# A minibinder at the surface of a UspA-like protein

The target was a UspA-like universal stress protein from Nostocales, possibly one domain of it. Its site combined a patch of loops and helices with the edge of a neighbouring strand.

Target sequence: MPNAQLPINMFNQILVSIDDSDMTQHVVDEAVSLAKATNGSLMFLHAISLYDNEPYFDPLFMESTILDSELHNEAQKKSLKVWEEFKQGKKNWLSSLCESAAYSGVKAEFTLNVGEASKMICDMARSWNADIIVIGRRGHRGLTELFLGSVSNYVIHHAPCSVLTVQRAILSDDVQR

The 74-residue binder met this site with two helices and a short terminal strand.

Starting binder: SLEKQIEALKILLAALKTLLALLEREARWRKENGEDSEEVEEAVKKVKNAVQATKDMIDFGKIILNSDEHGRVD

The two are predicted to dock like this:
Amino acid sequence: MPNAQLPINMFNQILVSIDDSDMTQHVVDEAVSLAKATNGSLMFLHAISLYDNEPYFDPLFMESTILDSELHNEAQKKSLKVWEEFKQGKKNWLSSLCESAAYSGVKAEFTLNVGEASKMICDMARSWNADIIVIGRRGHRGLTELFLGSVSNYVIHHAPCSVLTVQRAILSDDVQR
Amino acid sequence: SLEKQIEALKILLAALKTLLALLEREARWRKENGEDSEEVEEAVKKVKNAVQATKDMIDFGKIILNSDEHGRVD
Repeated sequence: MPNAQLPINMFNQILVSIDDSDMTQHVVDEAVSLAKATNGSLMFLHAISLYDNEPYFDPLFMESTILDSELHNEAQKKSLKVWEEFKQGKKNWLSSLCESAAYSGVKAEFTLNVGEASKMICDMARSWNADIIVIGRRGHRGLTELFLGSVSNYVIHHAPCSVLTVQRAILSDDVQR
Repeated sequence: SLEKQIEALKILLAALKTLLALLEREARWRKENGEDSEEVEEAVKKVKNAVQATKDMIDFGKIILNSDEHGRVD
């Protein structure tokens, strides 16, 4: 009887944008809770940005080896291996999030994209027909921004659907001193 | 962006191919005219290596650009 009086027919296609920050678990937890409430499905999205000096590739950084074929060949082999290991690590992490969601009874998929997070999120929302995007409100804790991050701000303004911004819960160590 | 880095490498590749052609002409001219061509031939080898290395960097950048993945669990 109660289920017939709570027609949750929205937010069934939940796109969850995640990164490697300490906000990730909060974002995932809220997305899983929403999916349970709506009987929805999750798509976890992680974007690999090459503009942030990631350690896996910089073709111009290899320029110093260009005139020595042995050094170039070794650097190229190492760069390919580092890239594949990095990508596989990201895939394993996303797979584990999907497995954890499945243990909670929530159907989940993942996508790993190379590009700017804000564009990848909006493009996936369109192509996958997301009806809500779940994203962290801010990306960092160290040099803390108290306001909306640039990715979240872009997504709110350009998304084809509703956006849920997740804020960090107050922790006991955050309220000490 | 990675796309811009790849485009810069293509410009470098074109310049290296032009340099290679000029060095190969110079090496050929020196041989035909009884001049010592050894240093120019060594430069040809180095520039050939640079051409190939630049092609390899472009190919690696394309691998990165085409690395999108999708997966699911049961």

Nothing was measured at the bench: all structures and effects on binding were computed. Each mutant was made from the parent sequence, meaning the best design up to that point.

## The helices and the loop beside them

The first mutant changed serine 67 to methionine, in a binder loop where serine touched and hydrogen-bonded to target Trp83. This variant was dropped, predicted to bind far worse. It could not be placed reliably on the target; perhaps the longer side chain lacked room.

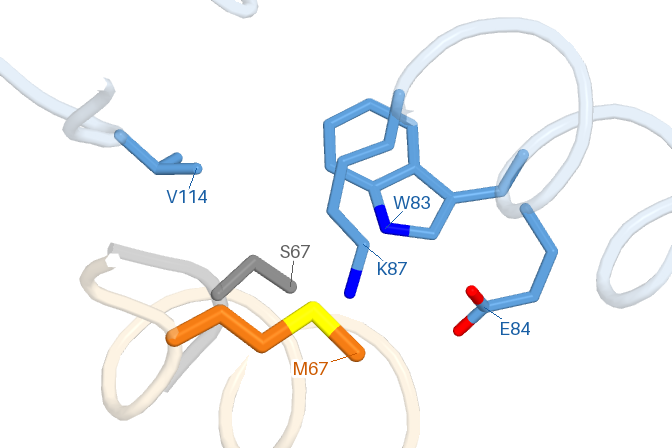
Serine 67 (gray) to methionine (orange), with target Trp83, Glu84, Lys87 and Val114 in blue. These views use one predicted model apiece and draw its polar contacts as dashes; the text follows the consensus of the predictions, so the two can differ.

Leucine 2 to isoleucine altered a first-helix residue resting on target Leu50 and Phe57. The swap was predicted to leave complex formation about the same, and was not kept. Isoleucine, similarly greasy, preserved both contacts and added a backbone hydrogen bond to target Leu50.

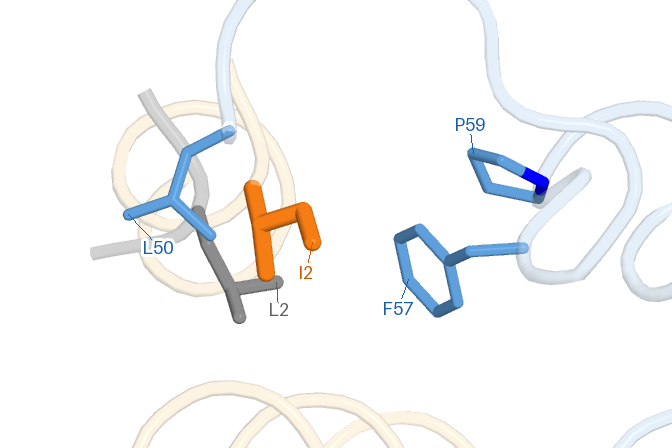
Leucine 2 to isoleucine, with target Leu50, Phe57 and Pro59.

Methionine 57 to tryptophan enlarged a second-helix residue lying against target Met62, Ile66 and His72. It made a better predicted binder, which became the parent sequence. Tryptophan left target Ile66 but reached Ala75, Gln76 and Ser79, and hydrogen-bonded to Thr65 and His72. Its broad ring probably filled this hollow more completely.

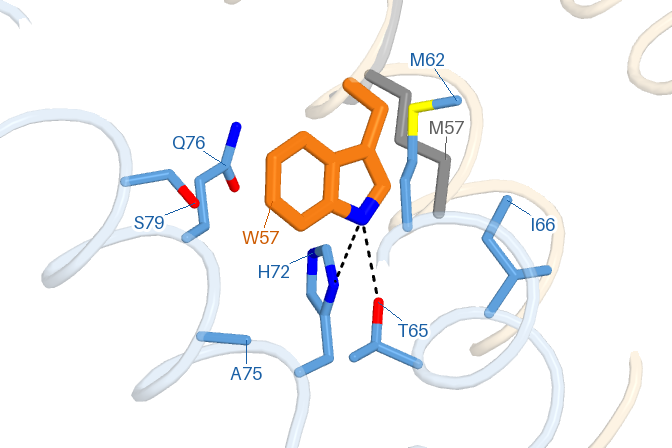
Methionine 57 to tryptophan, among target Met62, Thr65, His72, Ala75, Gln76 and Ser79.

Isoleucine 63 to aspartate put a charge where the second helix only grazed target Trp83. The mutant was computed to be roughly equivalent and was set aside. Aspartate made no lasting target contact, suggesting a peripheral position.

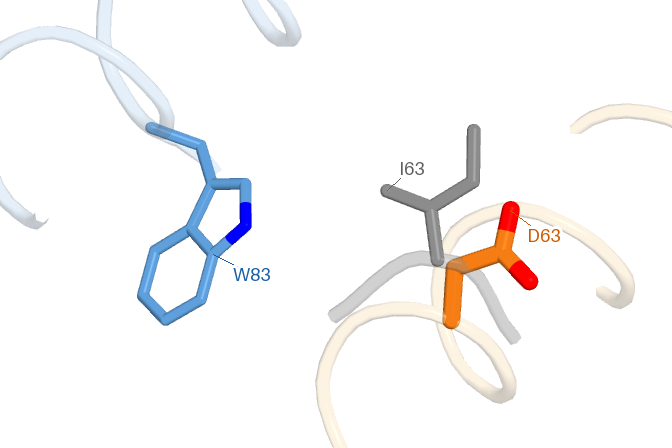
Isoleucine 63 to aspartate, beside target Trp83.

## The strand pairing and the second helix

One mutant combined aspartate 56 to lysine, isoleucine 64 to lysine, aspartate 68 to leucine and glutamate 69 to tryptophan. In the binder's helix, Asp56 had bonded to target His72, and Ile64 had touched target Tyr56, Phe57 and Trp83. In its strand, Asp68 had bonded to target Asn113 and Val114, and Glu69 had formed salt bridges with target Lys87 and Lys91.

The combination was a far weaker predicted binder and was discarded. No dependable bound structure emerged. Lysine among aromatic rings may have been costly, but no swap could be blamed individually.

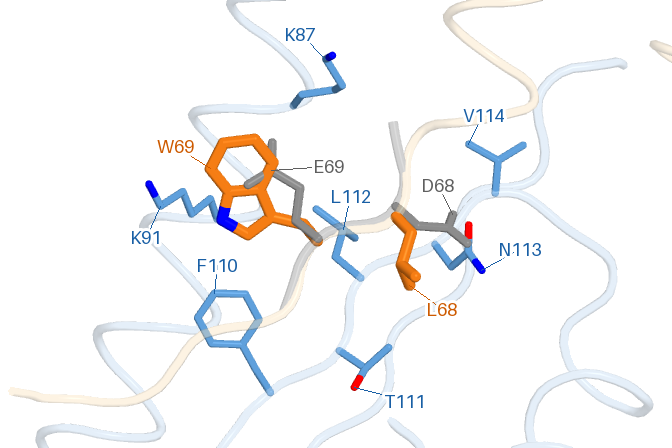
Glutamate 69 to tryptophan and aspartate 68 to leucine, near target Lys87, Lys91 and Asn113.

Glycine 71 to arginine added a side chain where the binder's strand paired with the backbone of target Phe110. This variant was dropped, with weaker predicted binding. The backbone bond survived and arginine touched that residue, but binder Val73 lost target Glu99, suggesting that bulk disturbed the strand's end.

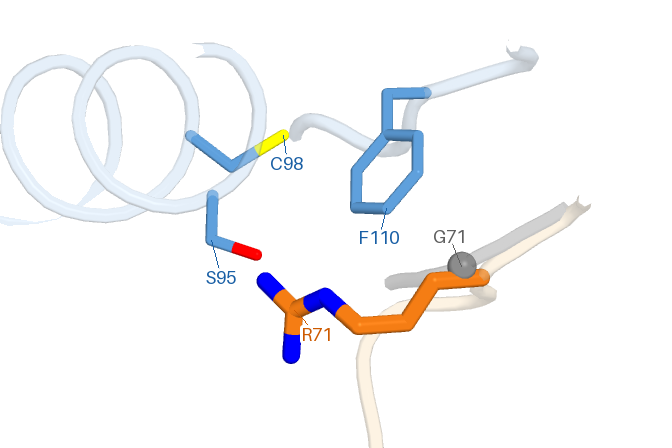
Glycine 71 to arginine, with target Ser95, Cys98 and Phe110.

Aspartate 56 to asparagine removed the charge from the helix residue bonded to target His72. Predicted complex formation was essentially unaffected, so the parent sequence stayed. Asparagine kept the hydrogen bond, which apparently mattered more than the charge.

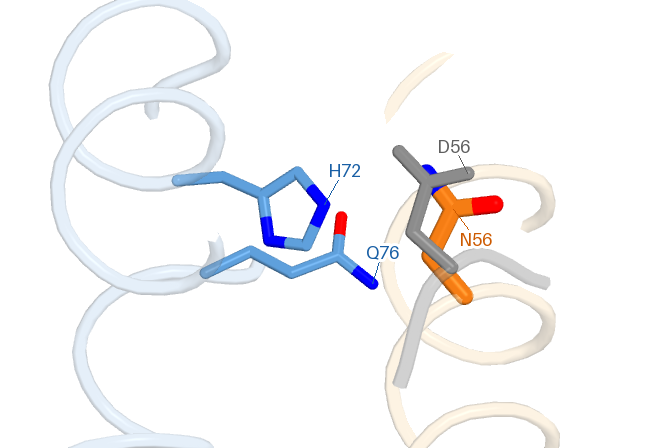
Aspartate 56 to asparagine, with target His72 and Gln76.

The next mutant joined threonine 18 to valine, threonine 54 to valine, isoleucine 63 to aspartate and aspartate 68 to threonine. Binder Thr18 had no regular target partner, Thr54 and Ile63 had brushed target Ile66 and Trp83 respectively, and Asp68 had bonded to target Asn113 and Val114. Together the swaps made a better predicted binder, and all were carried forward.

Binder Thr68 kept the bond to target Asn113, while the other three residues made little or no contact. Binder Asn49 and Ala50 gained bonds to the target backbone at Leu67 and Ile66. The swap at 63 had been neutral alone, and the source of the gain remained unresolved.

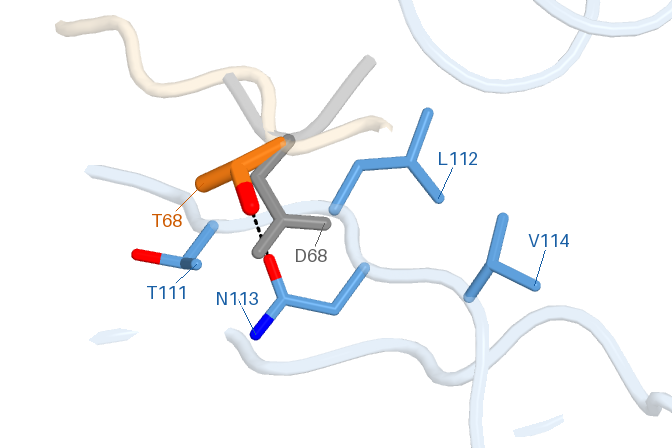
Aspartate 68 to threonine, along target Thr111, Leu112, Asn113 and Val114.

Glutamate 69 to alanine trimmed the strand residue that formed salt bridges with target Lys87 and Lys91 and paired with Leu112. Set against the parent sequence, this was a stronger predicted binder and replaced it. Alanine still touched target Lys91 and paired with Leu112, whose backbone gained a bond from binder Thr68. Exposed salt bridges often barely repay the cost of displacing water, and a smaller residue may have let the strand settle better.

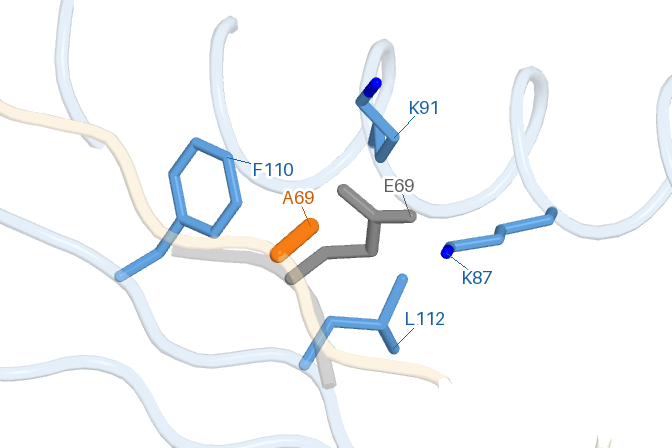
Glutamate 69 to alanine, with target Lys87, Lys91 and Leu112.

Aspartate 56 to leucine placed a hydrocarbon where the binder bonded to target His72 and, through its backbone, Gln76. The mutant was a far weaker predicted binder and was rejected. Leucine merely rested on target Gln76, and both bonds disappeared. Since asparagine had been tolerated, losing the bond to target His72 was a plausible cause.

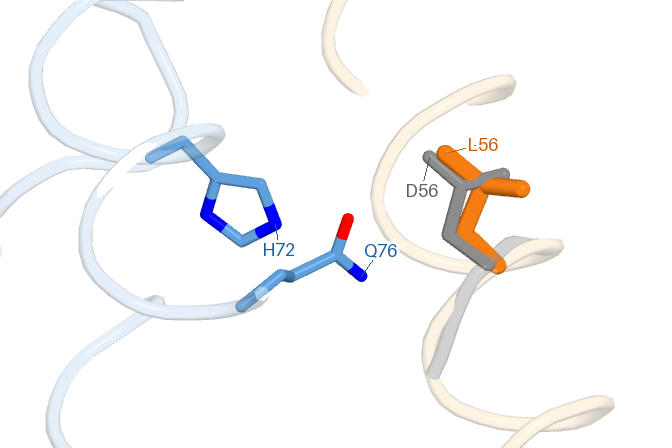
Aspartate 56 to leucine, with target His72 and Gln76.

## Around the rim of the interface

Leucine 65 to isoleucine reshaped a second-helix residue that skimmed target Leu50 and Val114. The prediction was no real gain or loss, and leucine stayed. Isoleucine touched the same pair just as lightly, so branching probably mattered little here.

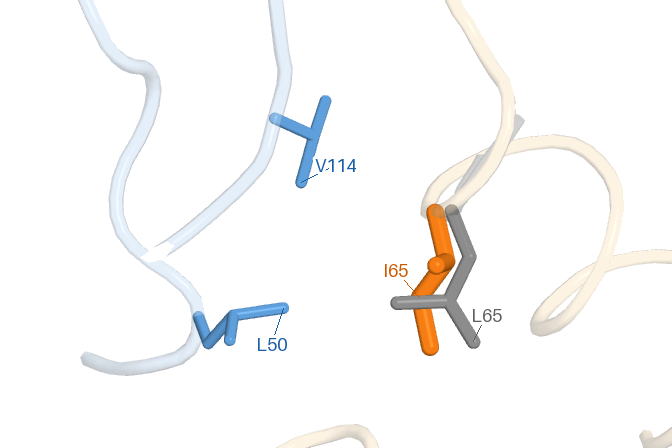
Leucine 65 to isoleucine, near target Leu50 and Val114.

Leucine 2 to arginine came with alanine 53 to serine, aspartate 63 to arginine and alanine 69 to glutamate. Binder Leu2 had touched target Leu50 and Phe57, Ala53 had met target Ile66 and His72, and Ala69 had met target Lys91 and Leu112; binder Asp63 had no stable partner. The set was predicted to strongly disfavor complex formation and was dropped. No trustworthy placement emerged. It put polar groups at greasy contacts and reversed a helpful swap, but those possible costs could not be separated.

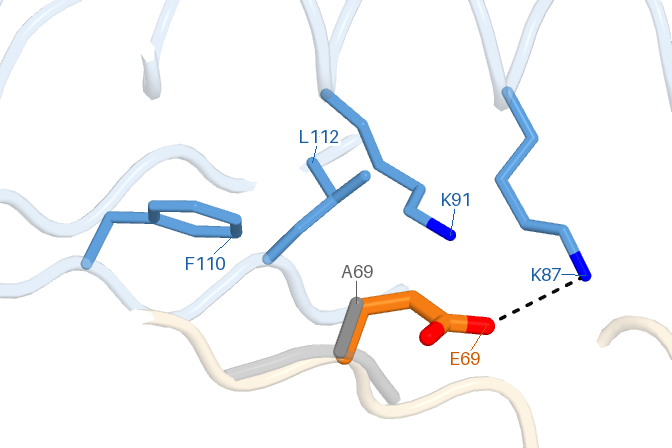
Alanine 69 to glutamate, with target Lys87, Lys91 and Leu112.

Serine 67 to glutamate changed the loop residue that now lay lightly against target Trp83, Lys87 and the strand from Leu112 to Val114. It made a far poorer predicted binder and was not kept. Glutamate formed a salt bridge with target Lys87 and pressed on Trp83, but binder Thr68 lost its bond to target Leu112. As with methionine, size may have been the problem.

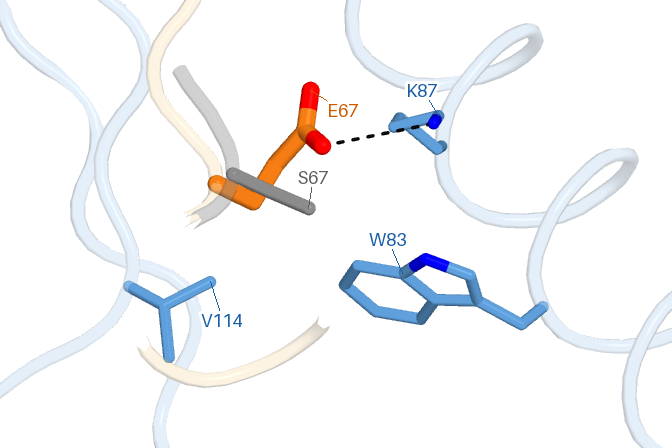
Serine 67 to glutamate, with target Trp83, Lys87 and Val114.

Lysine 46 to phenylalanine introduced a ring where the second helix just reached target Leu67. This mutant was computed to be far weaker than the parent sequence and was discarded. The ring made equally faint contact, and binder Ala50 lost its backbone bond to target Ile66. These small changes did not explain so large a loss.

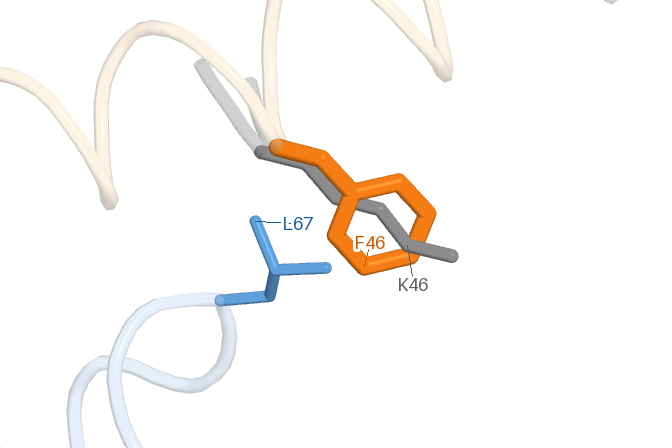
Lysine 46 to phenylalanine, beside target Leu67.

## The first helix and the strand

Glutamine 5 to valine altered a first-helix residue that bonded to target Asn53 and lay against Phe57 and Pro59. The mutant was predicted to bind about equally well and was not adopted. Valine lost the bond but kept the packing, suggesting that the bond was dispensable.

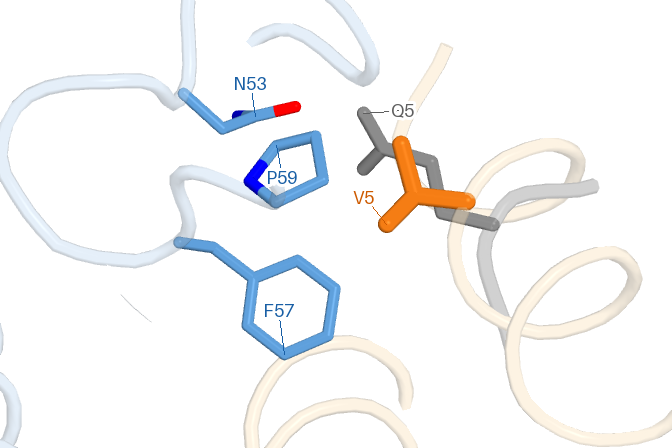
Glutamine 5 to valine, with target Asn53, Phe57 and Pro59.

Leucine 2 to isoleucine then recurred, with leucine now making a backbone bond to target Leu50 as well as touching Leu50 and Phe57. The variant was dropped, predicted to bind worse. Isoleucine kept the packing but lost that bond, and binder Gln5, Leu9 and Trp57 also lost contacts. A swap that had been neutral earlier perhaps fitted less well once the surrounding interface had shifted.

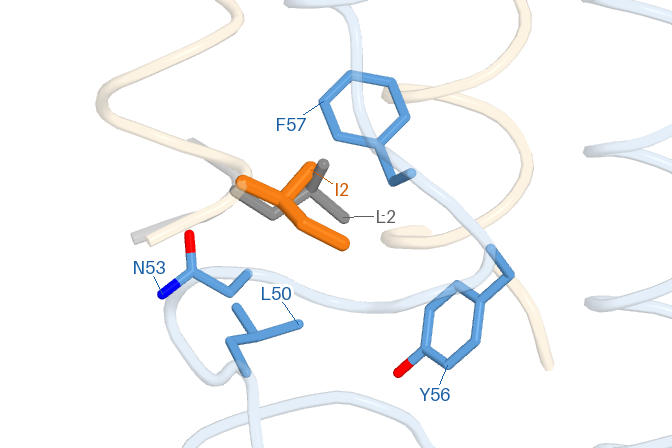
Leucine 2 to isoleucine, with target Leu50, Asn53, Tyr56 and Phe57.

Another mutant combined glutamine 5 to isoleucine, aspartate 56 to asparagine, threonine 68 to aspartate and alanine 69 to glutamate. The first two old residues had bonded to target Asn53 and His72 respectively, and the strand pair to target Leu112 and Asn113. The combination was predicted to disfavor complex formation greatly and was rejected. Salt bridges to target Lys87 and Lys91 returned, but bonds to Asn53, Ile66 and Leu67 vanished. Restoring glutamate probably contributed, though its share was not isolated.

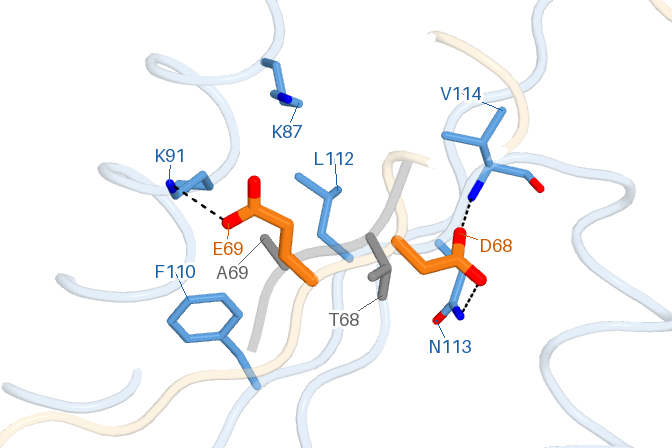
Alanine 69 to glutamate and threonine 68 to aspartate, with target Lys87, Lys91, Leu112 and Asn113.

Glycine 71 to valine put a branched side chain at the backbone pairing with target Phe110. It made a far poorer predicted binder, so glycine stayed. Valine kept the pairing and touched that residue, but binder Thr68 lost its bonds to target Leu112 and Asn113. As with arginine, added bulk may have unsettled the strand.

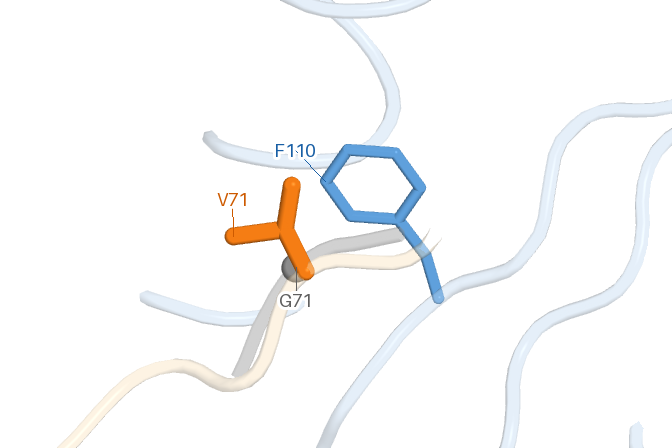
Glycine 71 to valine, beside target Phe110.

## The interface as a whole

The best design was the mutant that introduced alanine at 69, which also carried Val18, Val54, Trp57, Asp63 and Thr68. It was predicted to bind far better than the starting binder, with a confidently modelled interface.

Final binder: SLEKQIEALKILLAALKVLLALLEREARWRKENGEDSEEVEEAVKKVKNAVQAVKDWIDFGKDILNSTAHGRVD

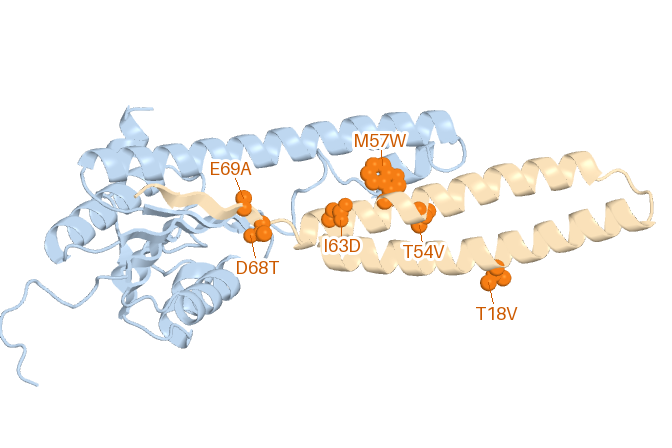
The final complex, with the target pale blue, the binder pale orange and side chains changed from the start as orange spheres.

The predictions favored a hydrophobic helical face, with a large aromatic residue at binder position 57 between target Met62 and His72. Binder Leu2, Phe60 and Ile64 covered the patch around target Phe57 and Trp83, although the latter two were never changed alone. Binder position 56 needed a hydrogen-bonding partner for target His72, either aspartate or asparagine.

Along the target's strand, the predictions favored backbone pairing and small binder residues: serine at 67 in the approaching loop, alanine at 69 and glycine at 71. Threonine at 68 was supported only in combination. Binder positions 5, 63 and 65 tolerated the single swaps tried. The changes to avoid were bulk at 67 or 71, leucine at 56, phenylalanine at 46, isoleucine at 2 in the final setting, and glutamate at 67 or 69, even where it formed a salt bridge.